# Mutating a minibinder against thioredoxin

The target is the thiol reductase thioredoxin.

Target sequence: MRRVTIKNFWSYDSDECNIQIPIIKDLEEIFKGRVVFENINAEENKEEVERYGIKEFPTIIVECNGREKERFIGLTQELFLKKAIERALSECQ

Starting binder: MTKREQYAIFNREFKKLERALLREFREIRREKGGSPEFNLAFYRAFRAVKRALEALVEEYVNQ

Predicted starting complex, target first:
Amino acid sequence: MRRVTIKNFWSYDSDECNIQIPIIKDLEEIFKGRVVFENINAEENKEEVERYGIKEFPTIIVECNGREKERFIGLTQELFLKKAIERALSECQ
Amino acid sequence: MTKREQYAIFNREFKKLERALLREFREIRREKGGSPEFNLAFYRAFRAVKRALEALVEEYVNQ
Repeated sequence: MRRVTIKNFWSYDSDECNIQIPIIKDLEEIFKGRVVFENINAEENKEEVERYGIKEFPTIIVECNGREKERFIGLTQELFLKKAIERALSECQ
Repeated sequence: MTKREQYAIFNREFKKLERALLREFREIRREKGGSPEFNLAFYRAFRAVKRALEALVEEYVNQ
């Protein structure tokens, strides 16, 4: 079983996060049924934030079968996320 | 130079532009006051500009 997951770690009162979340939702529609998207609020998920070592928001993690493949710190454009997801889909064994 | 390397360069430069735009937006909001309507207008304009730049990058890298 091969599963690509995108985790968007976001925080309240962040302009960057407010810009990032709609981008993630557009990607979720493009990759519907092929990629799992999780939008993870930092204030409500402090243990997961600590476990992943998240120090800035937004931080977007691309995983293959639960293993981190790429990490994007800060506001990240749709183009670059789309390319990262495509690479993960191609390379996930 | 590979396509991956070209995208990495553009991503790096786009981050600089984004930081500059957000700084100007925050300065205006601080000086003139903000609102949900002002924030939304900026976020929408920001995304439109970024989509145009992404289209130019795709055309350049894949010419």

All structures and binding changes described here are computed, not measured at the bench.

1. What does F10W/R29P do to the starting binder? Prediction: computed binding drops sharply, and no reliable bound arrangement emerges. In the parent sequence, F10 has no stable target contact, while R29 forms a salt bridge with target D15. Proline removes that charge and probably distorts helix 1, though the tryptophan may share the blame.

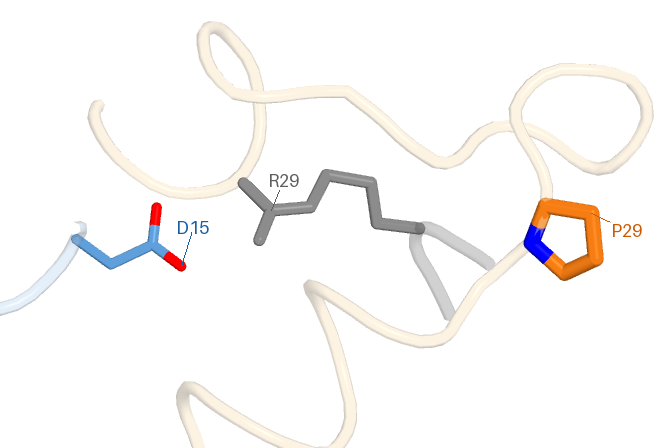
R29P near target D15, overlaid on the parent's pose, with the old side chain gray, the new one orange and target residues blue. In every panel, a dashed line is a polar contact in that particular model; the description keeps to bonds found in a majority of the models.

2. How does K15Q, in helix 1, fare? Prediction: it is beneficial, and this design becomes the parent sequence. K15 hydrogen-bonds to the backbone of target L75; glutamine keeps that bond and also reaches the backbone of target I73. An amide both donates and accepts hydrogen bonds, which may suit this stretch of exposed main chain.

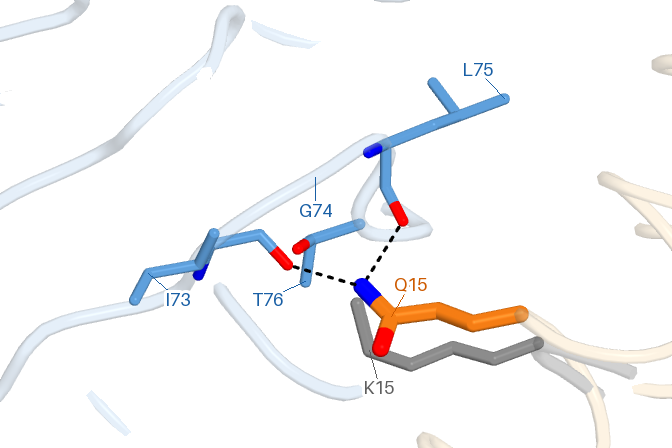
K15Q beside target I73, G74, L75 and T76.

3. What follows from R44A/E54D in helix 2? Prediction: the modelled interface improves greatly, and both mutations are carried forward. Position 44 has no lasting target contact before or after. D54 keeps the hydrogen bond to the backbone of target L79 and trades the one to E78's backbone for one to Q77. The shorter acid may seat the helix better, despite target E78's nearby negative charge, but neither mutation is tested alone.

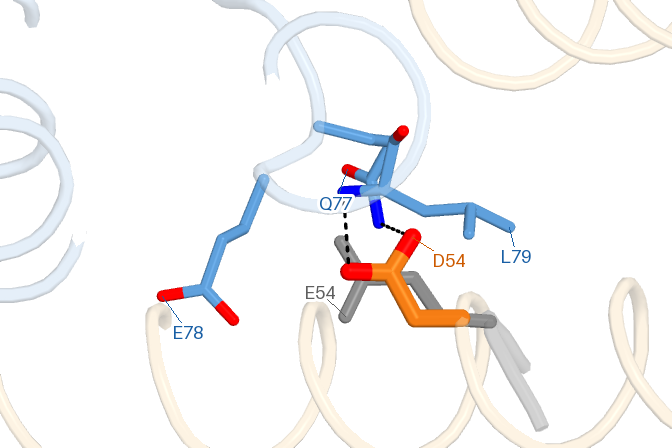
E54D with target Q77, E78 and L79.

4. Does Y7L/V57L change anything? Prediction: the pair is neutral, so the parent sequence stands. Y7, in helix 1, lies against target L79, F80 and K83, whereas leucine reaches only F80. On helix 2, position 57 shifts from target L79 to F80. This largely nonpolar patch seems to accept other hydrophobic arrangements.

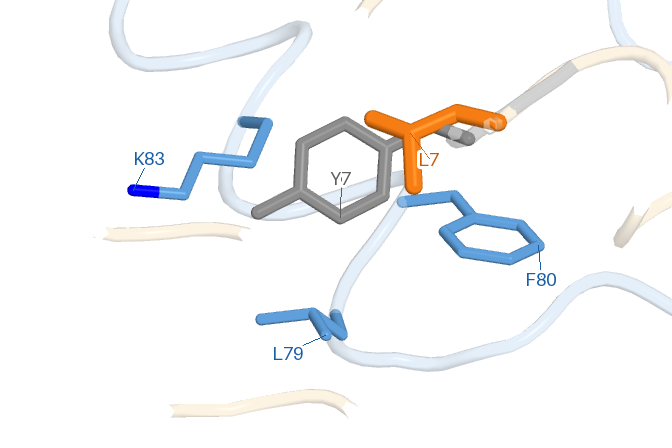
Y7L with target L79, F80 and K83.

5. What is the effect of Q15V? Prediction: it is strongly disfavored by the calculation and is dropped. Valine only grazes target L75, and its side chain cannot replace glutamine's hydrogen bonds to the backbone of target I73 and L75. Leaving those polar groups without a partner is the likely cost.

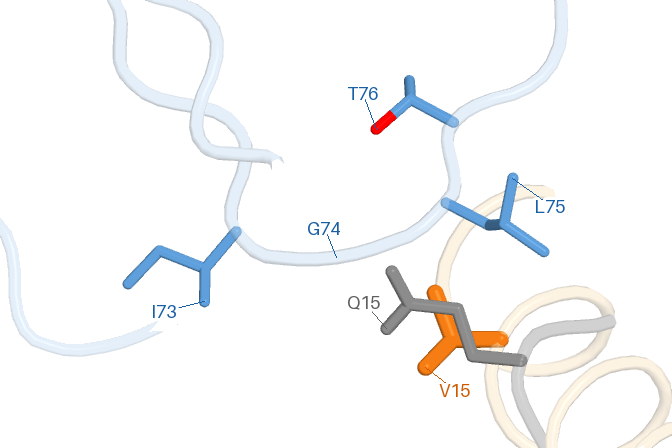
Q15V beside target I73, G74, L75 and T76.

6. How does F46W, in helix 2, compare with the parent sequence? Prediction: it underperforms badly in silico and is discarded. F46 rests on target I19 and L75, but tryptophan touches only I19. Binder R47 and K50 also lose their packing against target I23. The larger ring probably fits this hydrophobic spot poorly, and new salt bridges elsewhere do not compensate.

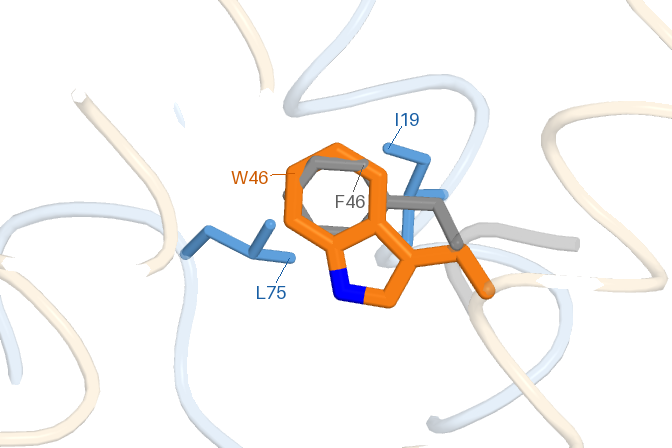
F46W with target I19 and L75.

7. What about F14L in helix 1? Prediction: computed binding goes up, and L14 joins the parent sequence. Leucine contacts target Q77 and F80, just as phenylalanine does. Meanwhile, binder V57 gains contact with target F80, and binder E58 pairs with target K83. A smaller hydrophobic residue may let its neighbors settle closer to the target.

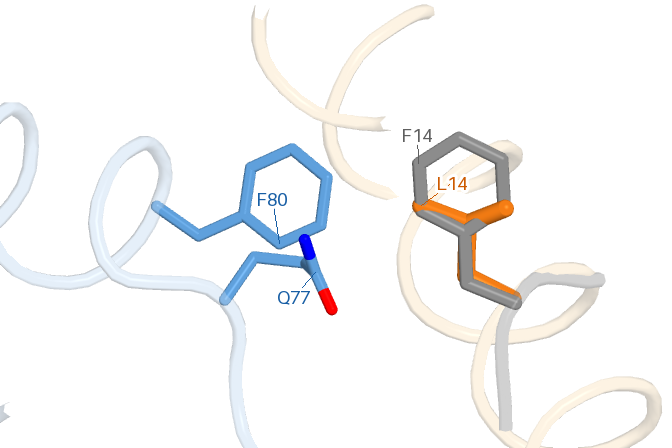
F14L with target Q77 and F80.

8. How does Y43F/R47N, in helix 2, turn out? Prediction: the modelled interface deteriorates, and neither mutation stays. Without its hydroxyl, residue 43 still touches target D15 and I19 but loses the hydrogen bonds to D15 and N18. R47 bonds to the backbone of target N18 and lies along P22 and I23, whereas asparagine merely brushes I19. Either loss could account for the decline.

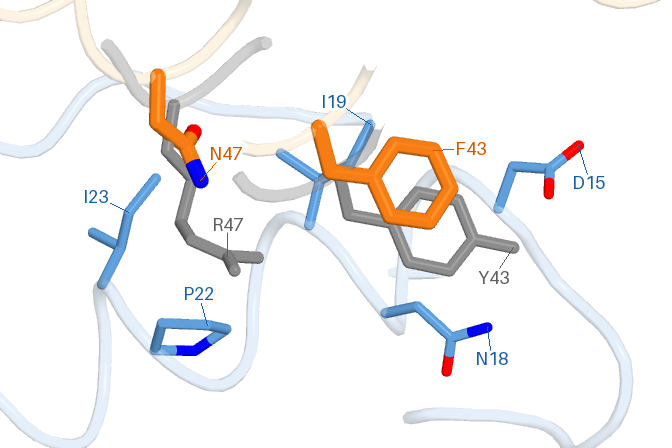
Y43F/R47N with target D15, N18, I19, P22 and I23.

9. Where does A41G/K50Q, also in helix 2, lead? Prediction: it is favored by the calculation and becomes the parent sequence. Position 41 makes no persistent target contact either way. Q50 keeps the packing and backbone hydrogen bond with target Q77, but gives up lysine's other bond to it and the contact with target I23. Binder Q15 gains a hydrogen bond to target T76. These mixed changes do not clearly explain the gain.

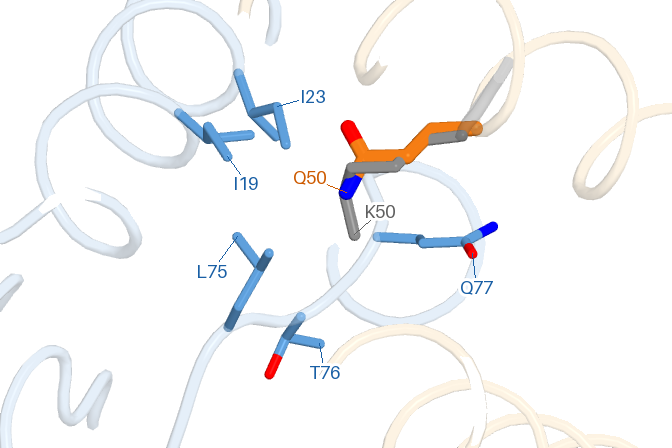
K50Q among target I19, I23, L75, T76 and Q77.

10. What does L14Q do? Prediction: computed binding falls steeply, so leucine remains. Glutamine still touches target F80, but binder V57 loses its contact with that ring. A polar amide is presumably a poorer partner for an aromatic surface than either leucine or phenylalanine.

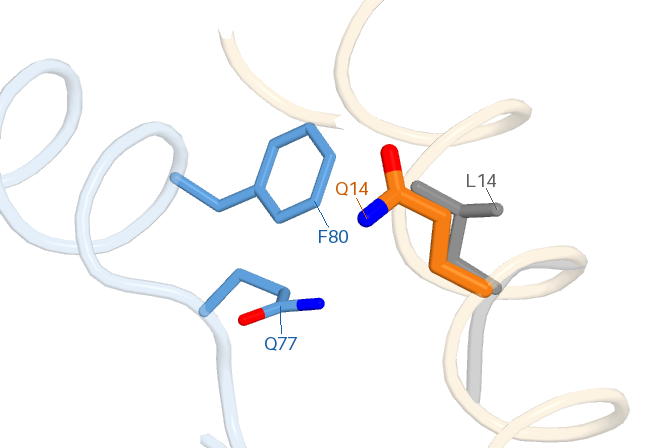
L14Q with target Q77 and F80.

11. What happens with Q15K/D54E, which restores two starting residues? Prediction: the pair is highly deleterious and is not kept. K15 retains glutamine's hydrogen-bond partners and adds the backbone of target G74. E54 bonds to the backbone of target E78 in place of Q77 and L79, and binder Q50 loses its backbone bond to target Q77. The direction agrees with designs 2 and 3, but the contacts do not show which mutation costs more.

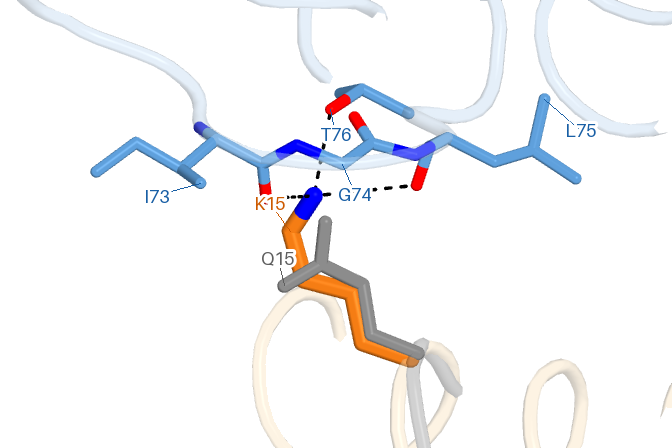
Q15K beside target I73, G74, L75 and T76.

12. How does the complex respond to R4M/Y43D? Prediction: the modelled interface deteriorates severely, leaving no dependable pose, and the design is dropped. Methionine cannot make R4's salt bridge from helix 1 to target E91. Aspartate removes the ring that covers target D15, N18 and I19 and would put a negative charge near D15. Repulsion there is plausible, though the two effects cannot be separated.

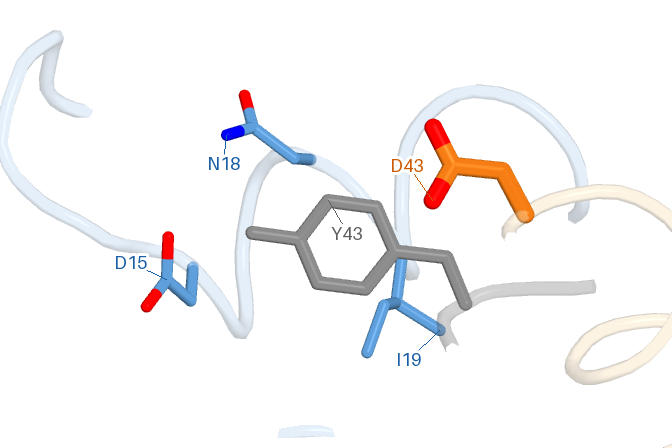
Y43D with target D15, N18 and I19.

13. What is expected of R4F/Q50H? Prediction: computed binding goes down, leaving the parent sequence in place. F4 still touches target R87 and removes a like-charge pairing with it, but forfeits the salt bridge to target E91. H50 lies against target L75 and Q77 without the backbone hydrogen bond to Q77. Either missing polar contact may matter.

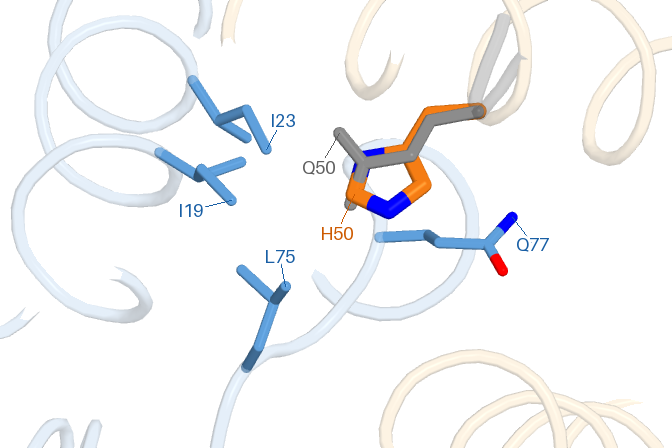
Q50H among target I19, I23, L75 and Q77.

14. And Q50F/D54E? Prediction: this design ties with the parent sequence in silico and is not adopted. F50 touches target Q77 but loses the backbone bond. E54 gives up its bond to target Q77 and binds the backbones of E78 and L79, while binder E18 picks up a hydrogen bond to Q77. These exchanges may cancel out, suggesting that glutamate's value at 54 depends on its neighbors.

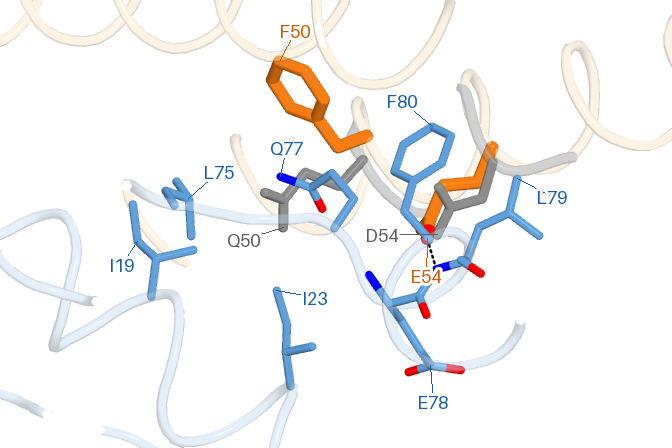
Q50F/D54E with target I19, I23, L75, Q77, E78, L79 and F80.

15. What comes of R26H/D54I? Prediction: the calculation heavily disfavors it, and it is set aside. In helix 1, R26's salt bridges to target D15 and E16 give way to a histidine hydrogen bond with D15. I54 sits against target Q77, L79 and F80 but lacks aspartate's hydrogen bonds. Both mutations remove a well-matched charged group, and the added packing apparently cannot make up for that.

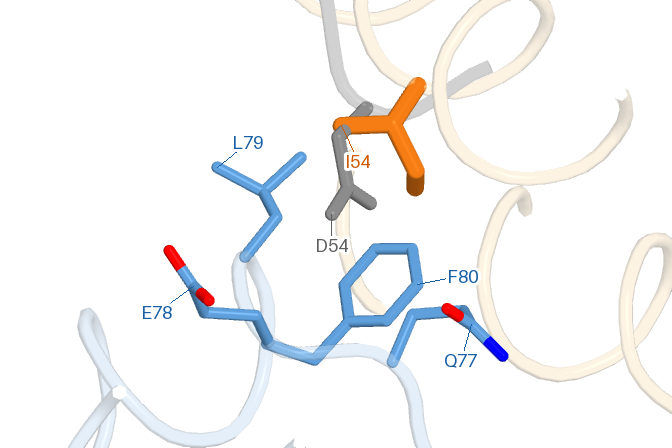
D54I with target Q77, E78, L79 and F80.

16. How does Y7D/F10L, in helix 1, perform? Prediction: it underperforms by a wide margin in silico and is rejected. D7 gains a salt bridge to target K83 but loses tyrosine's contact with L79, while L10 stays on target F80. Binder D54 also loses its hydrogen bonds to target Q77 and L79. A charge on this hydrophobic patch may unsettle the region, although the smaller residue at 10 could contribute.

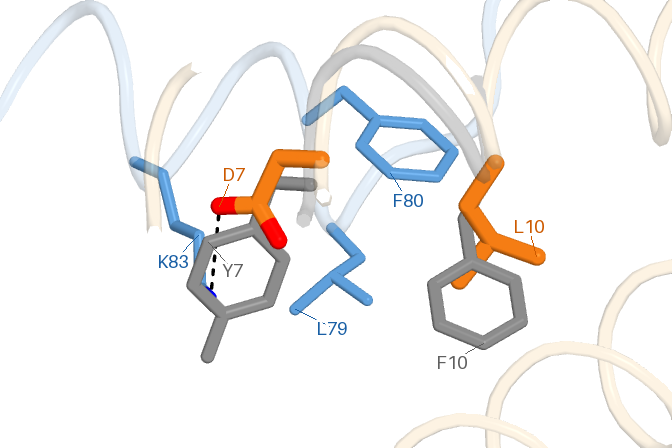
Y7D/F10L with target L79, F80 and K83.

17. What does E18D, in helix 1, bring? Prediction: computed binding is essentially unchanged, and E18 stays. Glutamate touches target Q77, and aspartate touches both L75 and Q77. Neither forms a salt bridge here, which may be why the acid's length matters little.

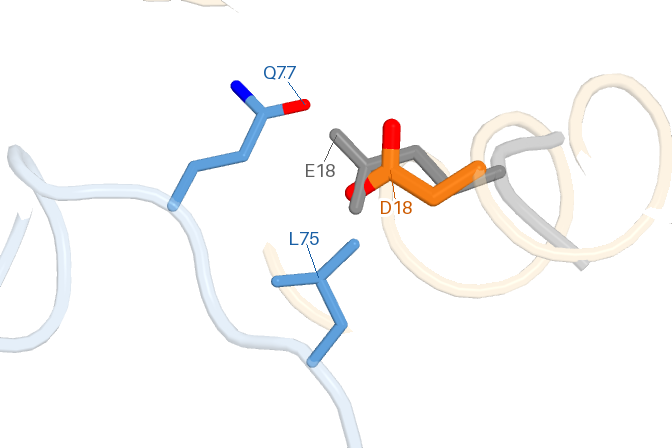
E18D with target L75 and Q77.

The best design by prediction is design 9, which carries F14L/K15Q/A41G/R44A/K50Q/E54D. Its interface is modelled with confidence, and it far outperforms the starting binder in silico.

Final sequence: MTKREQYAIFNRELQKLERALLREFREIRREKGGSPEFNLGFYAAFRAVQRALDALVEEYVNQ

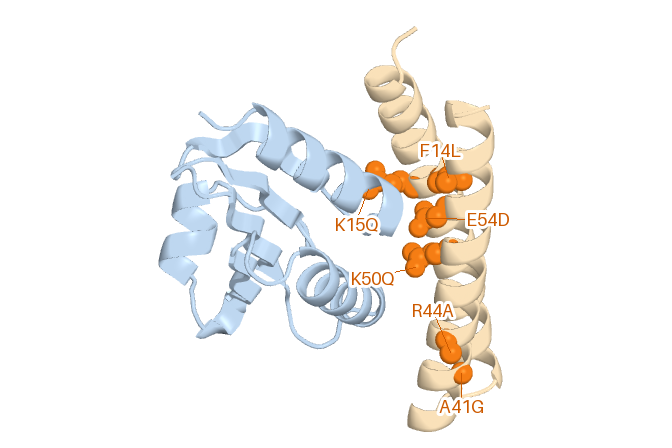
The final complex, with the target pale blue, the binder pale orange and side chains that differ from the start as orange spheres.

Taken together, the predictions favor hydrophobic cover for target L79 and F80, supplied by binder Y7, F10, L14 and V57, with leucine preferred to phenylalanine at 14. At 46, phenylalanine suits target I19 and L75. Along target residues 73 to 79, the calculations favor hydrogen bonding: glutamine at binder position 15 and an acid at 54, preferably aspartate, though glutamate is tolerated alongside F50.

With less certainty, since the evidence comes from paired mutations, they favor binder R26 and R29 facing the acidic patch at target D15 and E16, and binder Y43 and R47 along the same target helix. The same holds for binder Q50 against target Q77 and binder R4 near target E91. Binder position 18 accepts either acid.

The clearest things to avoid are a polar residue at 14, a nonpolar one such as valine at 15, and tryptophan at 46. Aspartate at 7 or 43, proline at 29, and histidine at 26 with isoleucine at 54 all appear in designs with large predicted losses.